Interviewer: One arginine on the target, bacterial holo-[acyl-carrier-protein] synthase, pairs with acidic side chains from two different helices of a 93-residue minibinder.

The target sequence is: MVKGVGIDIVSVKRIEKILNTYGYRFIKRILSDSELKELEKKGNTAEFLAGRFAVKEAITKTLDKATPFNQIEIIYNENSKPMVRNFPDIFISISHEKDFAIAVAIRVKI

The starting binder is: MPETLEEADRFYRETAESPGDYYFRLGEFAWALGDREAFLAIFNELLDRAAELGEPVEEARAAAEVADPQEAWFLLFHAENPLDDAEERRRRQ

Predicted structure:
Amino acid sequence: MVKGVGIDIVSVKRIEKILNTYGYRFIKRILSDSELKELEKKGNTAEFLAGRFAVKEAITKTLDKATPFNQIEIIYNENSKPMVRNFPDIFISISHEKDFAIAVAIRVKI
Amino acid sequence: MPETLEEADRFYRETAESPGDYYFRLGEFAWALGDREAFLAIFNELLDRAAELGEPVEEARAAAEVADPQEAWFLLFHAENPLDDAEERRRRQ
């Protein structure tokens, strides 16, 4: 049974502008420590952050408690699909189109 | 983790890294609860503190009245840094 659904869309260009102004201060508000290490390996910061902002906003819409974005940890299973650490009842997907990132989160009753 | 705005206020007063961090965390919490009135009150208090330190705040106040969730998040972040920078300058003088 579905308990909640969240969706969000984020402009990569908007993220890029904020990054150019605030740099690492902005990144630390969005990413967990493990995700900061992941970002160092990727090299396209604005696209990565846009996806993580979108999915964390979508996740937040399904939660009963306010949770800071940098305490929501995105990890990968053995099939390289993204998951939310410590939330086995939340399923997510992230998609990118050149100028936007879009994400969905679905919370189910287990 | 705090479950109510009142608990969050007490928690962040003790744990925030700076005045800007306190307002950001509390505002983020209020927004995530869906409590727009609390969010606007927190945001305007942050702007009052920044204005007392000489920061221009009128554009940010106007934007907060029409903010969607994504824009509200960015507004908190934009306001946080000027407040912390202004507080740092005051302490040095």
């Amino acid at each position: 049974m579905v308990k909640g659904v969240g969706i969000d869309i984020v402009s990569v260009k908007r993220i890029e502008k904020i990054l150019n102004t605030y740099g690492y201060r902005f990144i630390k508000r969005i990413l967990s420590d493990s995700e900061l290490k992941e970002l160092e390996k990727k090299g396209n910061t604005a696209e990565f952050l846009a996806g993580r902002f979108a999915v964390k906003e979508a996740i937040t819409k399904t939660l009963d408690k306010a949770t800071p974005f940098n305490q929501i940890e995105i990890i990968y299973n053995e099939n390289s699909k993204p998951m939310v650490r410590n939330f086995p009842d939340i399923f997510i997907s992230i998609s990118h189109e050149k100028d936007f990132a879009i994400a969905v989160a679905i919370r189910v009753k287990i | 983790m705090p479950e109510t705005l009142e608990e969050a206020d007490r928690f962040y007063r003790e744990t925030a890294e700076s005045p800007g961090d306190y307002y950001f965390r509390l505002g983020e919490f209020a927004w995530a609860l869906g409590d727009r009135e609390a969010f606007l009150a927190i945001f305007n208090e942050l702007l009052d503190r920044a204005a007392e330190l000489g920061e221009p705040v009128e554009e940010a106040r106007a934007a907060a009245e029409v903010a969607d969730p994504q824009e509200a998040w960015f507004l908190l972040f934009h306001a946080e840094n000027p407040l912390d920078d202004a507080e740092e300058r005051r302490r040095r003088q």

How do they meet?

Designer: That is target Arg29, paired with binder Asp21 on helix 2 and Glu80 on helix 5. Nearby, binder Trp73, Phe74 and Phe77 cover a largely hydrophobic patch. Every structure and binding effect here is a computed guess, presumably reasonable, but never measured.

Interviewer: With the starting binder as the reference, does mutating its phenylalanine 74 to glutamine improve affinity?

Designer: No, predicted affinity drops. Phe74 nestles among target Arg14, Ile15, Ile18, Phe26 and Phe53, whereas the variant has no reliable placement. A polar amide probably suits that greasy pocket poorly.

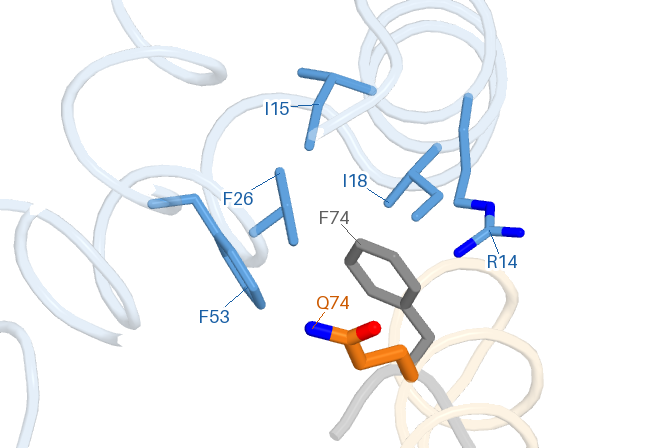
Phenylalanine 74 to glutamine, overlaid on the reference pose, with the old side chain gray, the new one orange, and target Arg14, Ile15, Ile18, Phe26 and Phe53 blue. The close-ups each come from a single predicted structure, whose polar contacts are dashed; the text counts only contacts that most of the models share.

Interviewer: Does binding get worse or better with phenylalanine 74 to tyrosine?

Designer: Worse, the prediction suggests. The ring survives, yet the docking becomes uncertain. The pocket may not accommodate an added hydroxyl.

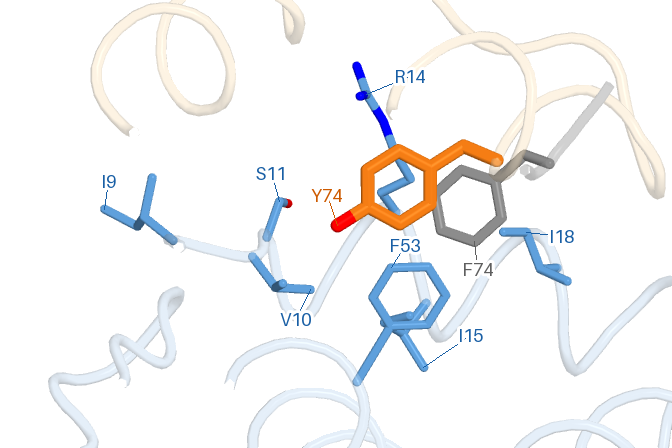
Phenylalanine 74 to tyrosine, with target Val10, Arg14, Ile15, Ile18 and Phe53.

Interviewer: Weaker or stronger: the binder with glutamate 28 to alanine?

Designer: Weaker, as modelled. Glu28, on helix 2, rests against target Pro68. Alanine may be too short to reach that loop, though no trustworthy pose confirms this.

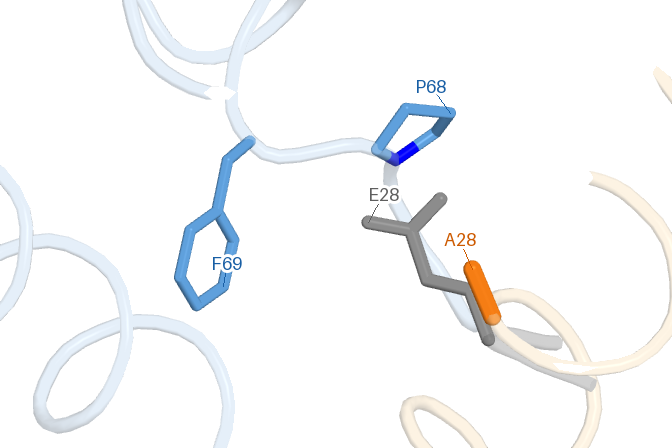
Glutamate 28 to alanine, overlaid on the reference pose, beside target Pro68 and Phe69.

Interviewer: How would you categorise phenylalanine 24 to aspartate together with alanine 32 to glutamate?

Designer: Affinity-reducing, by prediction. On helix 2, Phe24 leans on target Arg29 and Ala32 on target Ala66. With both nonpolar side chains made acidic, the binding mode is unclear. Neither mutation can be blamed alone.

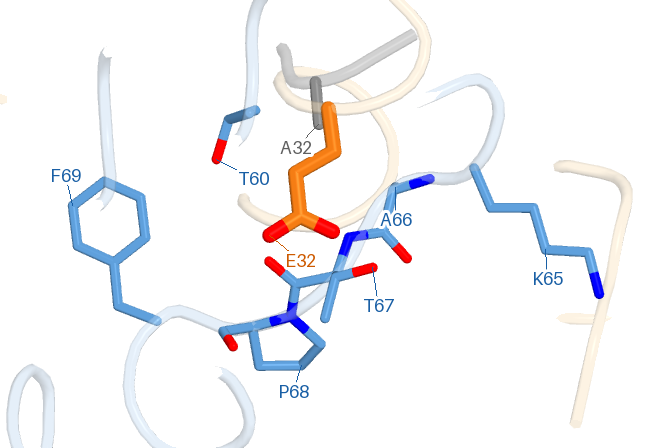
Alanine 32 to glutamate, overlaid on the reference pose, near target Lys65, Ala66 and Pro68.

Interviewer: Would the phenylalanine 74 to histidine variant outcompete the reference?

Designer: No, it is expected to lose. Histidine is smaller and more polar, probably a poor partner for target Ile15 and Ile18, and no convincing fit emerges.

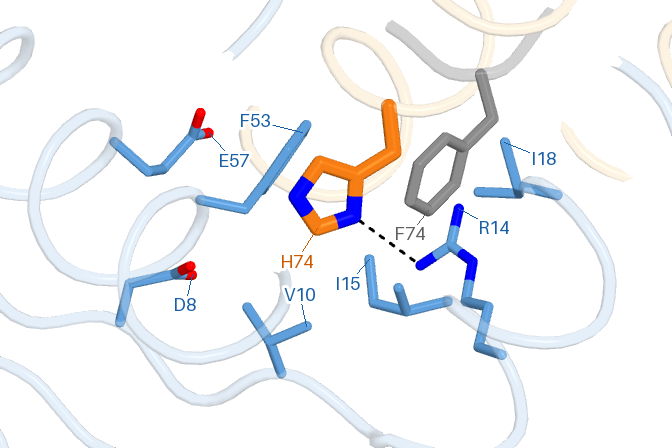
Phenylalanine 74 to histidine, with target Arg14, Ile15, Ile18 and Phe53.

Interviewer: Does phenylalanine 74 to threonine improve affinity?

Designer: No, computed affinity falls, and the placement is doubtful. A short, branched, polar side chain presumably cannot replace the ring against target Phe26 and Phe53.

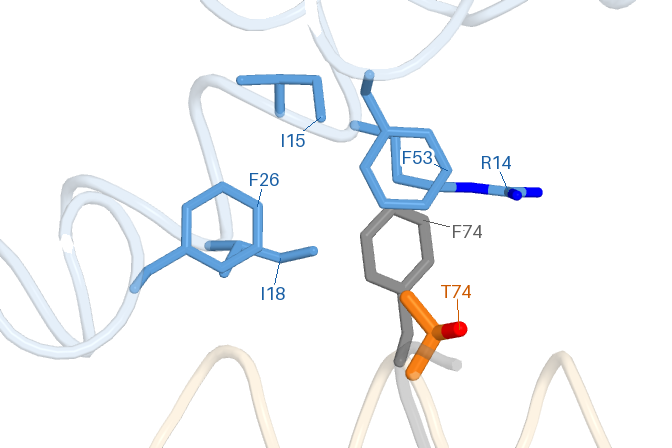
Phenylalanine 74 to threonine, overlaid on the reference pose, among target Ile15, Ile18, Phe26 and Phe53.

Interviewer: Is binding worse or better with glutamate 28 to valine?

Designer: Predicted to be worse, with no dependable pose to preserve the contact with target Pro68. Like alanine, valine lacks glutamate's reach and charge, and either could matter.

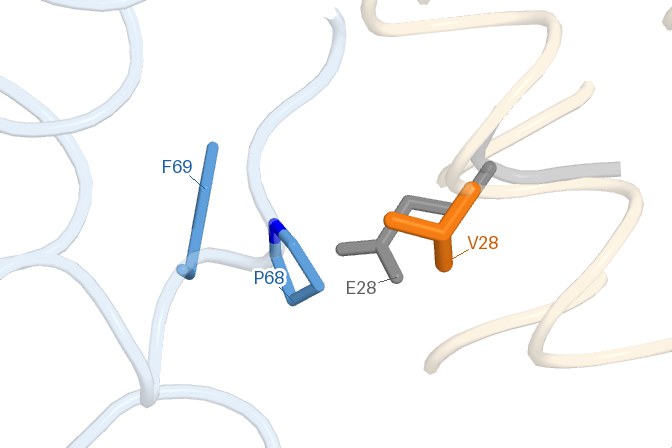
Glutamate 28 to valine, overlaid on the reference pose, beside target Pro68 and Phe69.

Interviewer: Weaker or stronger with glutamate 80 to arginine?

Designer: Weaker, in the prediction. The mutation removes a salt bridge to target Arg29 and leaves the docking unresolved. Two facing arginines would plausibly repel.

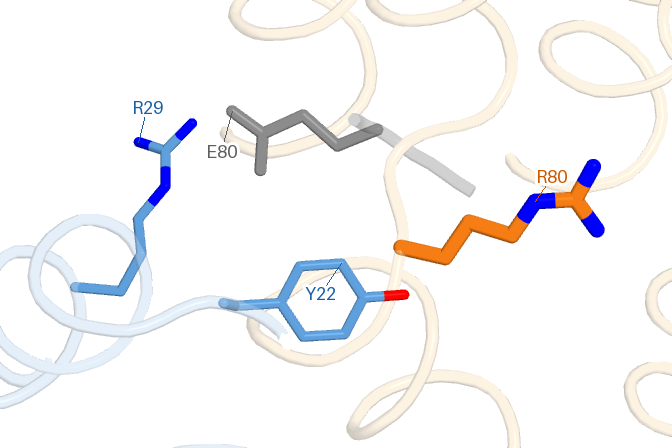
Glutamate 80 to arginine, overlaid on the reference pose, with target Tyr22 and Arg29.

Interviewer: Which category fits glutamine 70 to tyrosine: enhancing, reducing or neutral?

Designer: Affinity-reducing, as computed. Gln70, on helix 5, touches target Val10 and hydrogen-bonds to target Arg14 and the Ile9 backbone. The variant cannot be placed reliably, perhaps because a bulky ring cannot reproduce the amide's bonds.

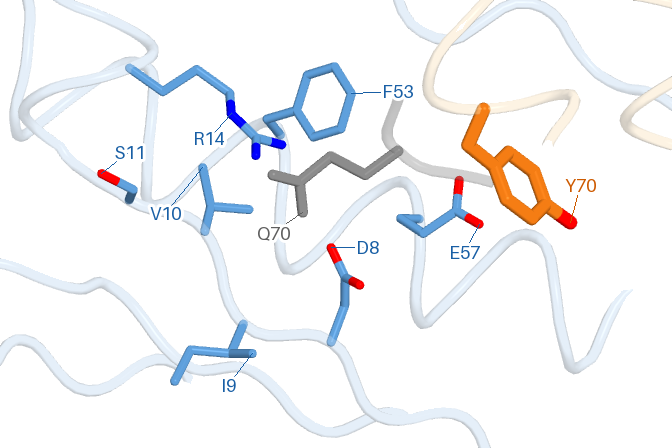
Glutamine 70 to tyrosine, overlaid on the reference pose, near target Ile9, Val10 and Arg14.

Interviewer: Would arginine 49 to alanine plus proline 56 to glutamate outcompete the reference?

Designer: Yes, by a wide predicted margin, and this variant becomes the reference. Position 49 lies in helix 3 and position 56 in a loop, and neither holds a target contact before or after. Elsewhere, binder His78 gains packing against target Ile18. An effect through the binder's fold is possible, but the contacts don't establish it or separate the two mutations.

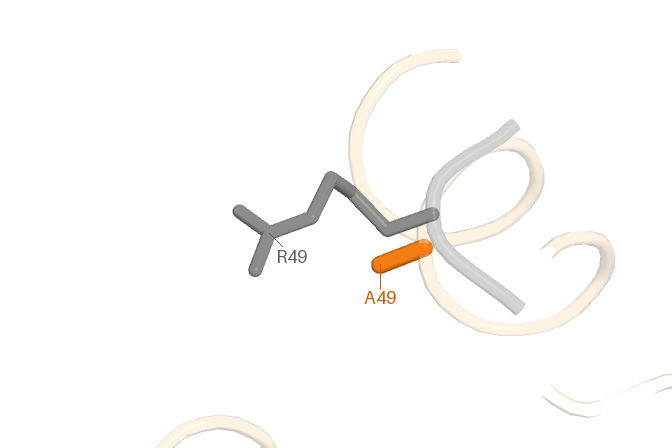
Arginine 49 to alanine, with no target residue close enough to draw.

Interviewer: Does aspartate 21 to glutamine improve on that reference's affinity?

Designer: No, predicted affinity drops sharply. A neutral amide cannot keep the salt bridge to target Arg29, which may be why the pose becomes uncertain.

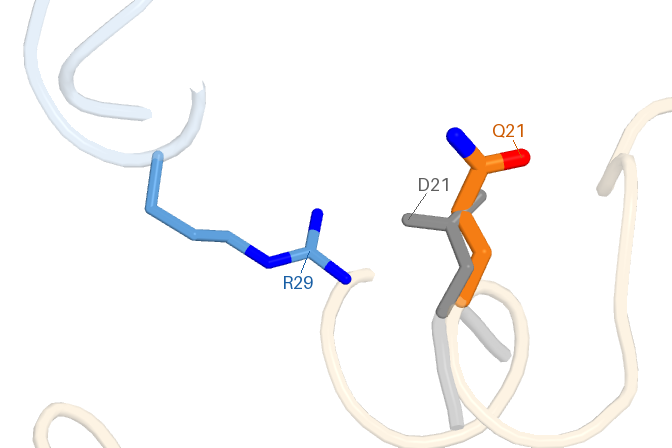
Aspartate 21 to glutamine, overlaid on the reference pose, beside target Arg29.

Interviewer: Worse or better with phenylalanine 24 to glutamine?

Designer: Far worse, as modelled, with no settled binding mode. The ring probably gives target Arg29 a flat surface to lie against, which neither glutamine nor the earlier aspartate matches.

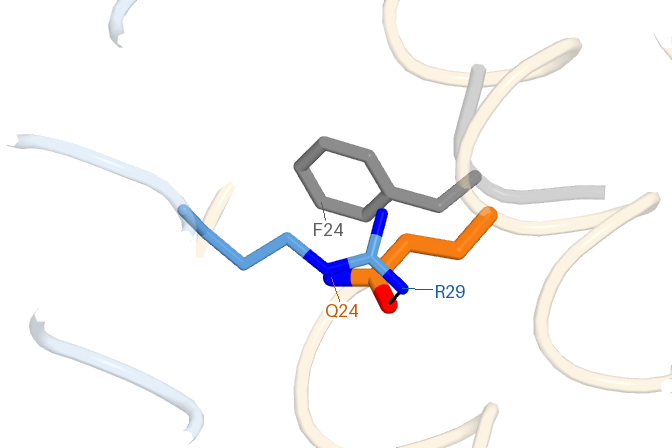
Phenylalanine 24 to glutamine, beside target Arg29.

Interviewer: Weaker or stronger: glutamate 71 to tyrosine?

Designer: Much weaker, by prediction. Glu71, on helix 5, forms a salt bridge with target Arg14. The variant lacks a credible pose, plausibly because that charge pairing is gone.

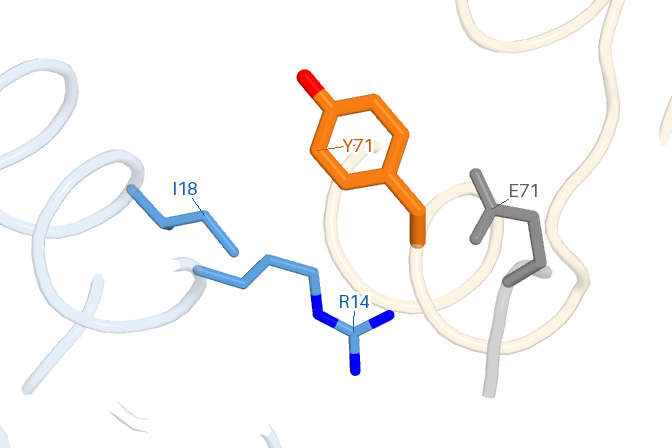
Glutamate 71 to tyrosine, with target Arg14 and Ile18.

Interviewer: Categorise glycine 20 to tyrosine combined with aspartate 21 to tryptophan.

Designer: Strongly affinity-reducing, as computed. On helix 2, Gly20 only grazes target Arg29, while Asp21 pairs with it. Two large rings remove that charge and may crowd the arginine, but the docking is uncertain and their separate effects are unknown.

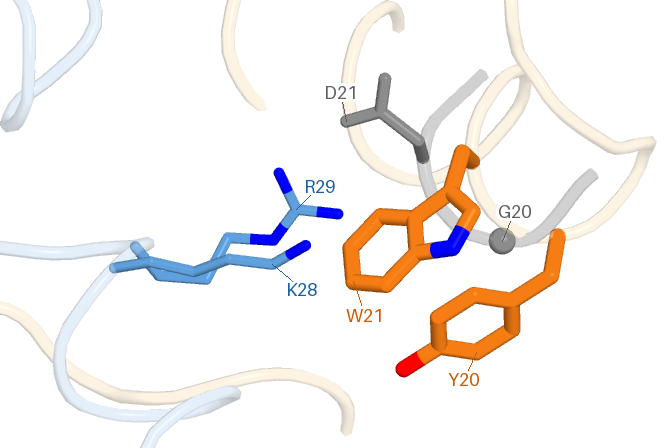
Glycine 20 to tyrosine and aspartate 21 to tryptophan, overlaid on the reference pose, near target Lys28 and Arg29.

Interviewer: Would alanine 72 to leucine outcompete the reference?

Designer: Yes, it is expected to win by a lot, and becomes the reference. Neither side chain at this helix 5 position steadily touches the target. On helix 2, however, binder Trp31 now meets target Glu57 and Phe69, and binder Leu33 meets target Ala66. Leucine may adjust the binder's internal packing to present that helix better.

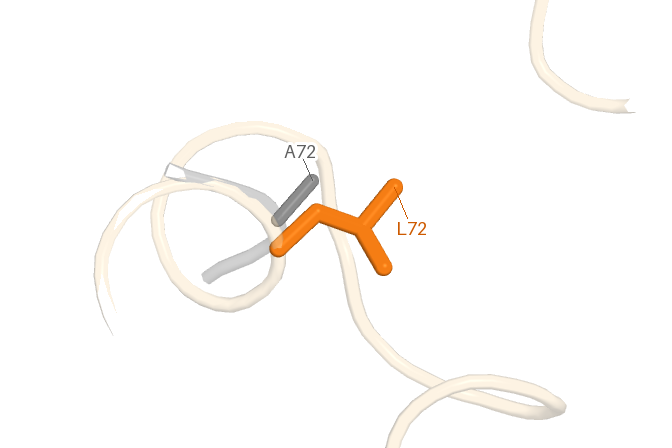
Alanine 72 to leucine, with no target residue near enough to show.

Interviewer: Does proline 82 to leucine improve affinity?

Designer: Yes, predicted affinity improves, and the mutation is kept. Position 82 has no lasting target contact either way. Binder His78 trades its packing on target Ile18 for a hydrogen bond to target Tyr22, also seen in the starting design. Removing proline may make helix 5 more regular.

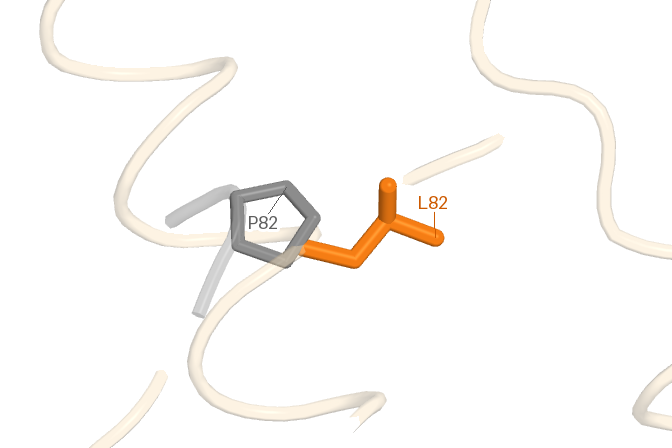
Proline 82 to leucine, with no target residue within drawing range.

Interviewer: Which design is best overall?

Designer: The one combining arginine 49 to alanine, proline 56 to glutamate, alanine 72 to leucine and proline 82 to leucine. It is predicted to bind far better than the start, with a confidently modelled interface.

Its sequence is: MPETLEEADRFYRETAESPGDYYFRLGEFAWALGDREAFLAIFNELLDAAAELGEEVEEARAAAEVADPQELWFLLFHAENLLDDAEERRRRQ

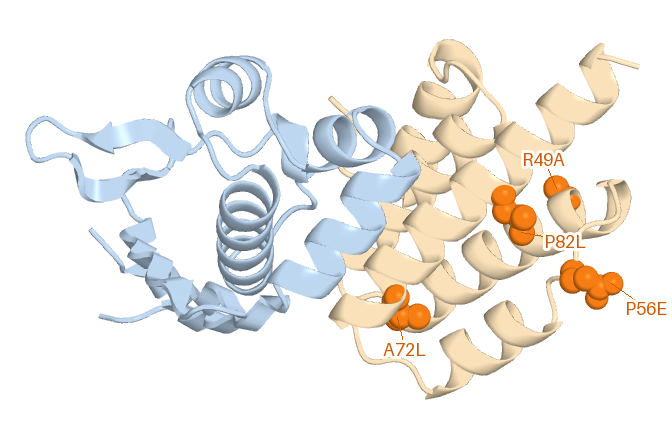
The final complex, with the target pale blue, the binder pale orange and side chains that differ from the start as orange spheres.

Interviewer: What does this target want from a binder?

Designer: The predictions favor an aromatic core of binder Trp73, Phe74 and Phe77, although only position 74 is varied, and there phenylalanine beats every replacement tried. Around it, they favor acids facing the target's arginines: binder Asp21 and Glu80 for Arg29, and Glu71 for Arg14. Binder Phe24 supplies a ring against target Arg29, while binder Gln70 and Glu28 supply polar groups that, in the final model, reach the target backbone at Ile9 and Phe69 respectively.

They argue against making the rings at 24 and 74 polar, neutralising or reversing those acids, shortening Glu28, or putting a bulky ring at 70. The predicted gains come from keeping these contacts and changing positions outside the interface, probably by supporting the helices that present them.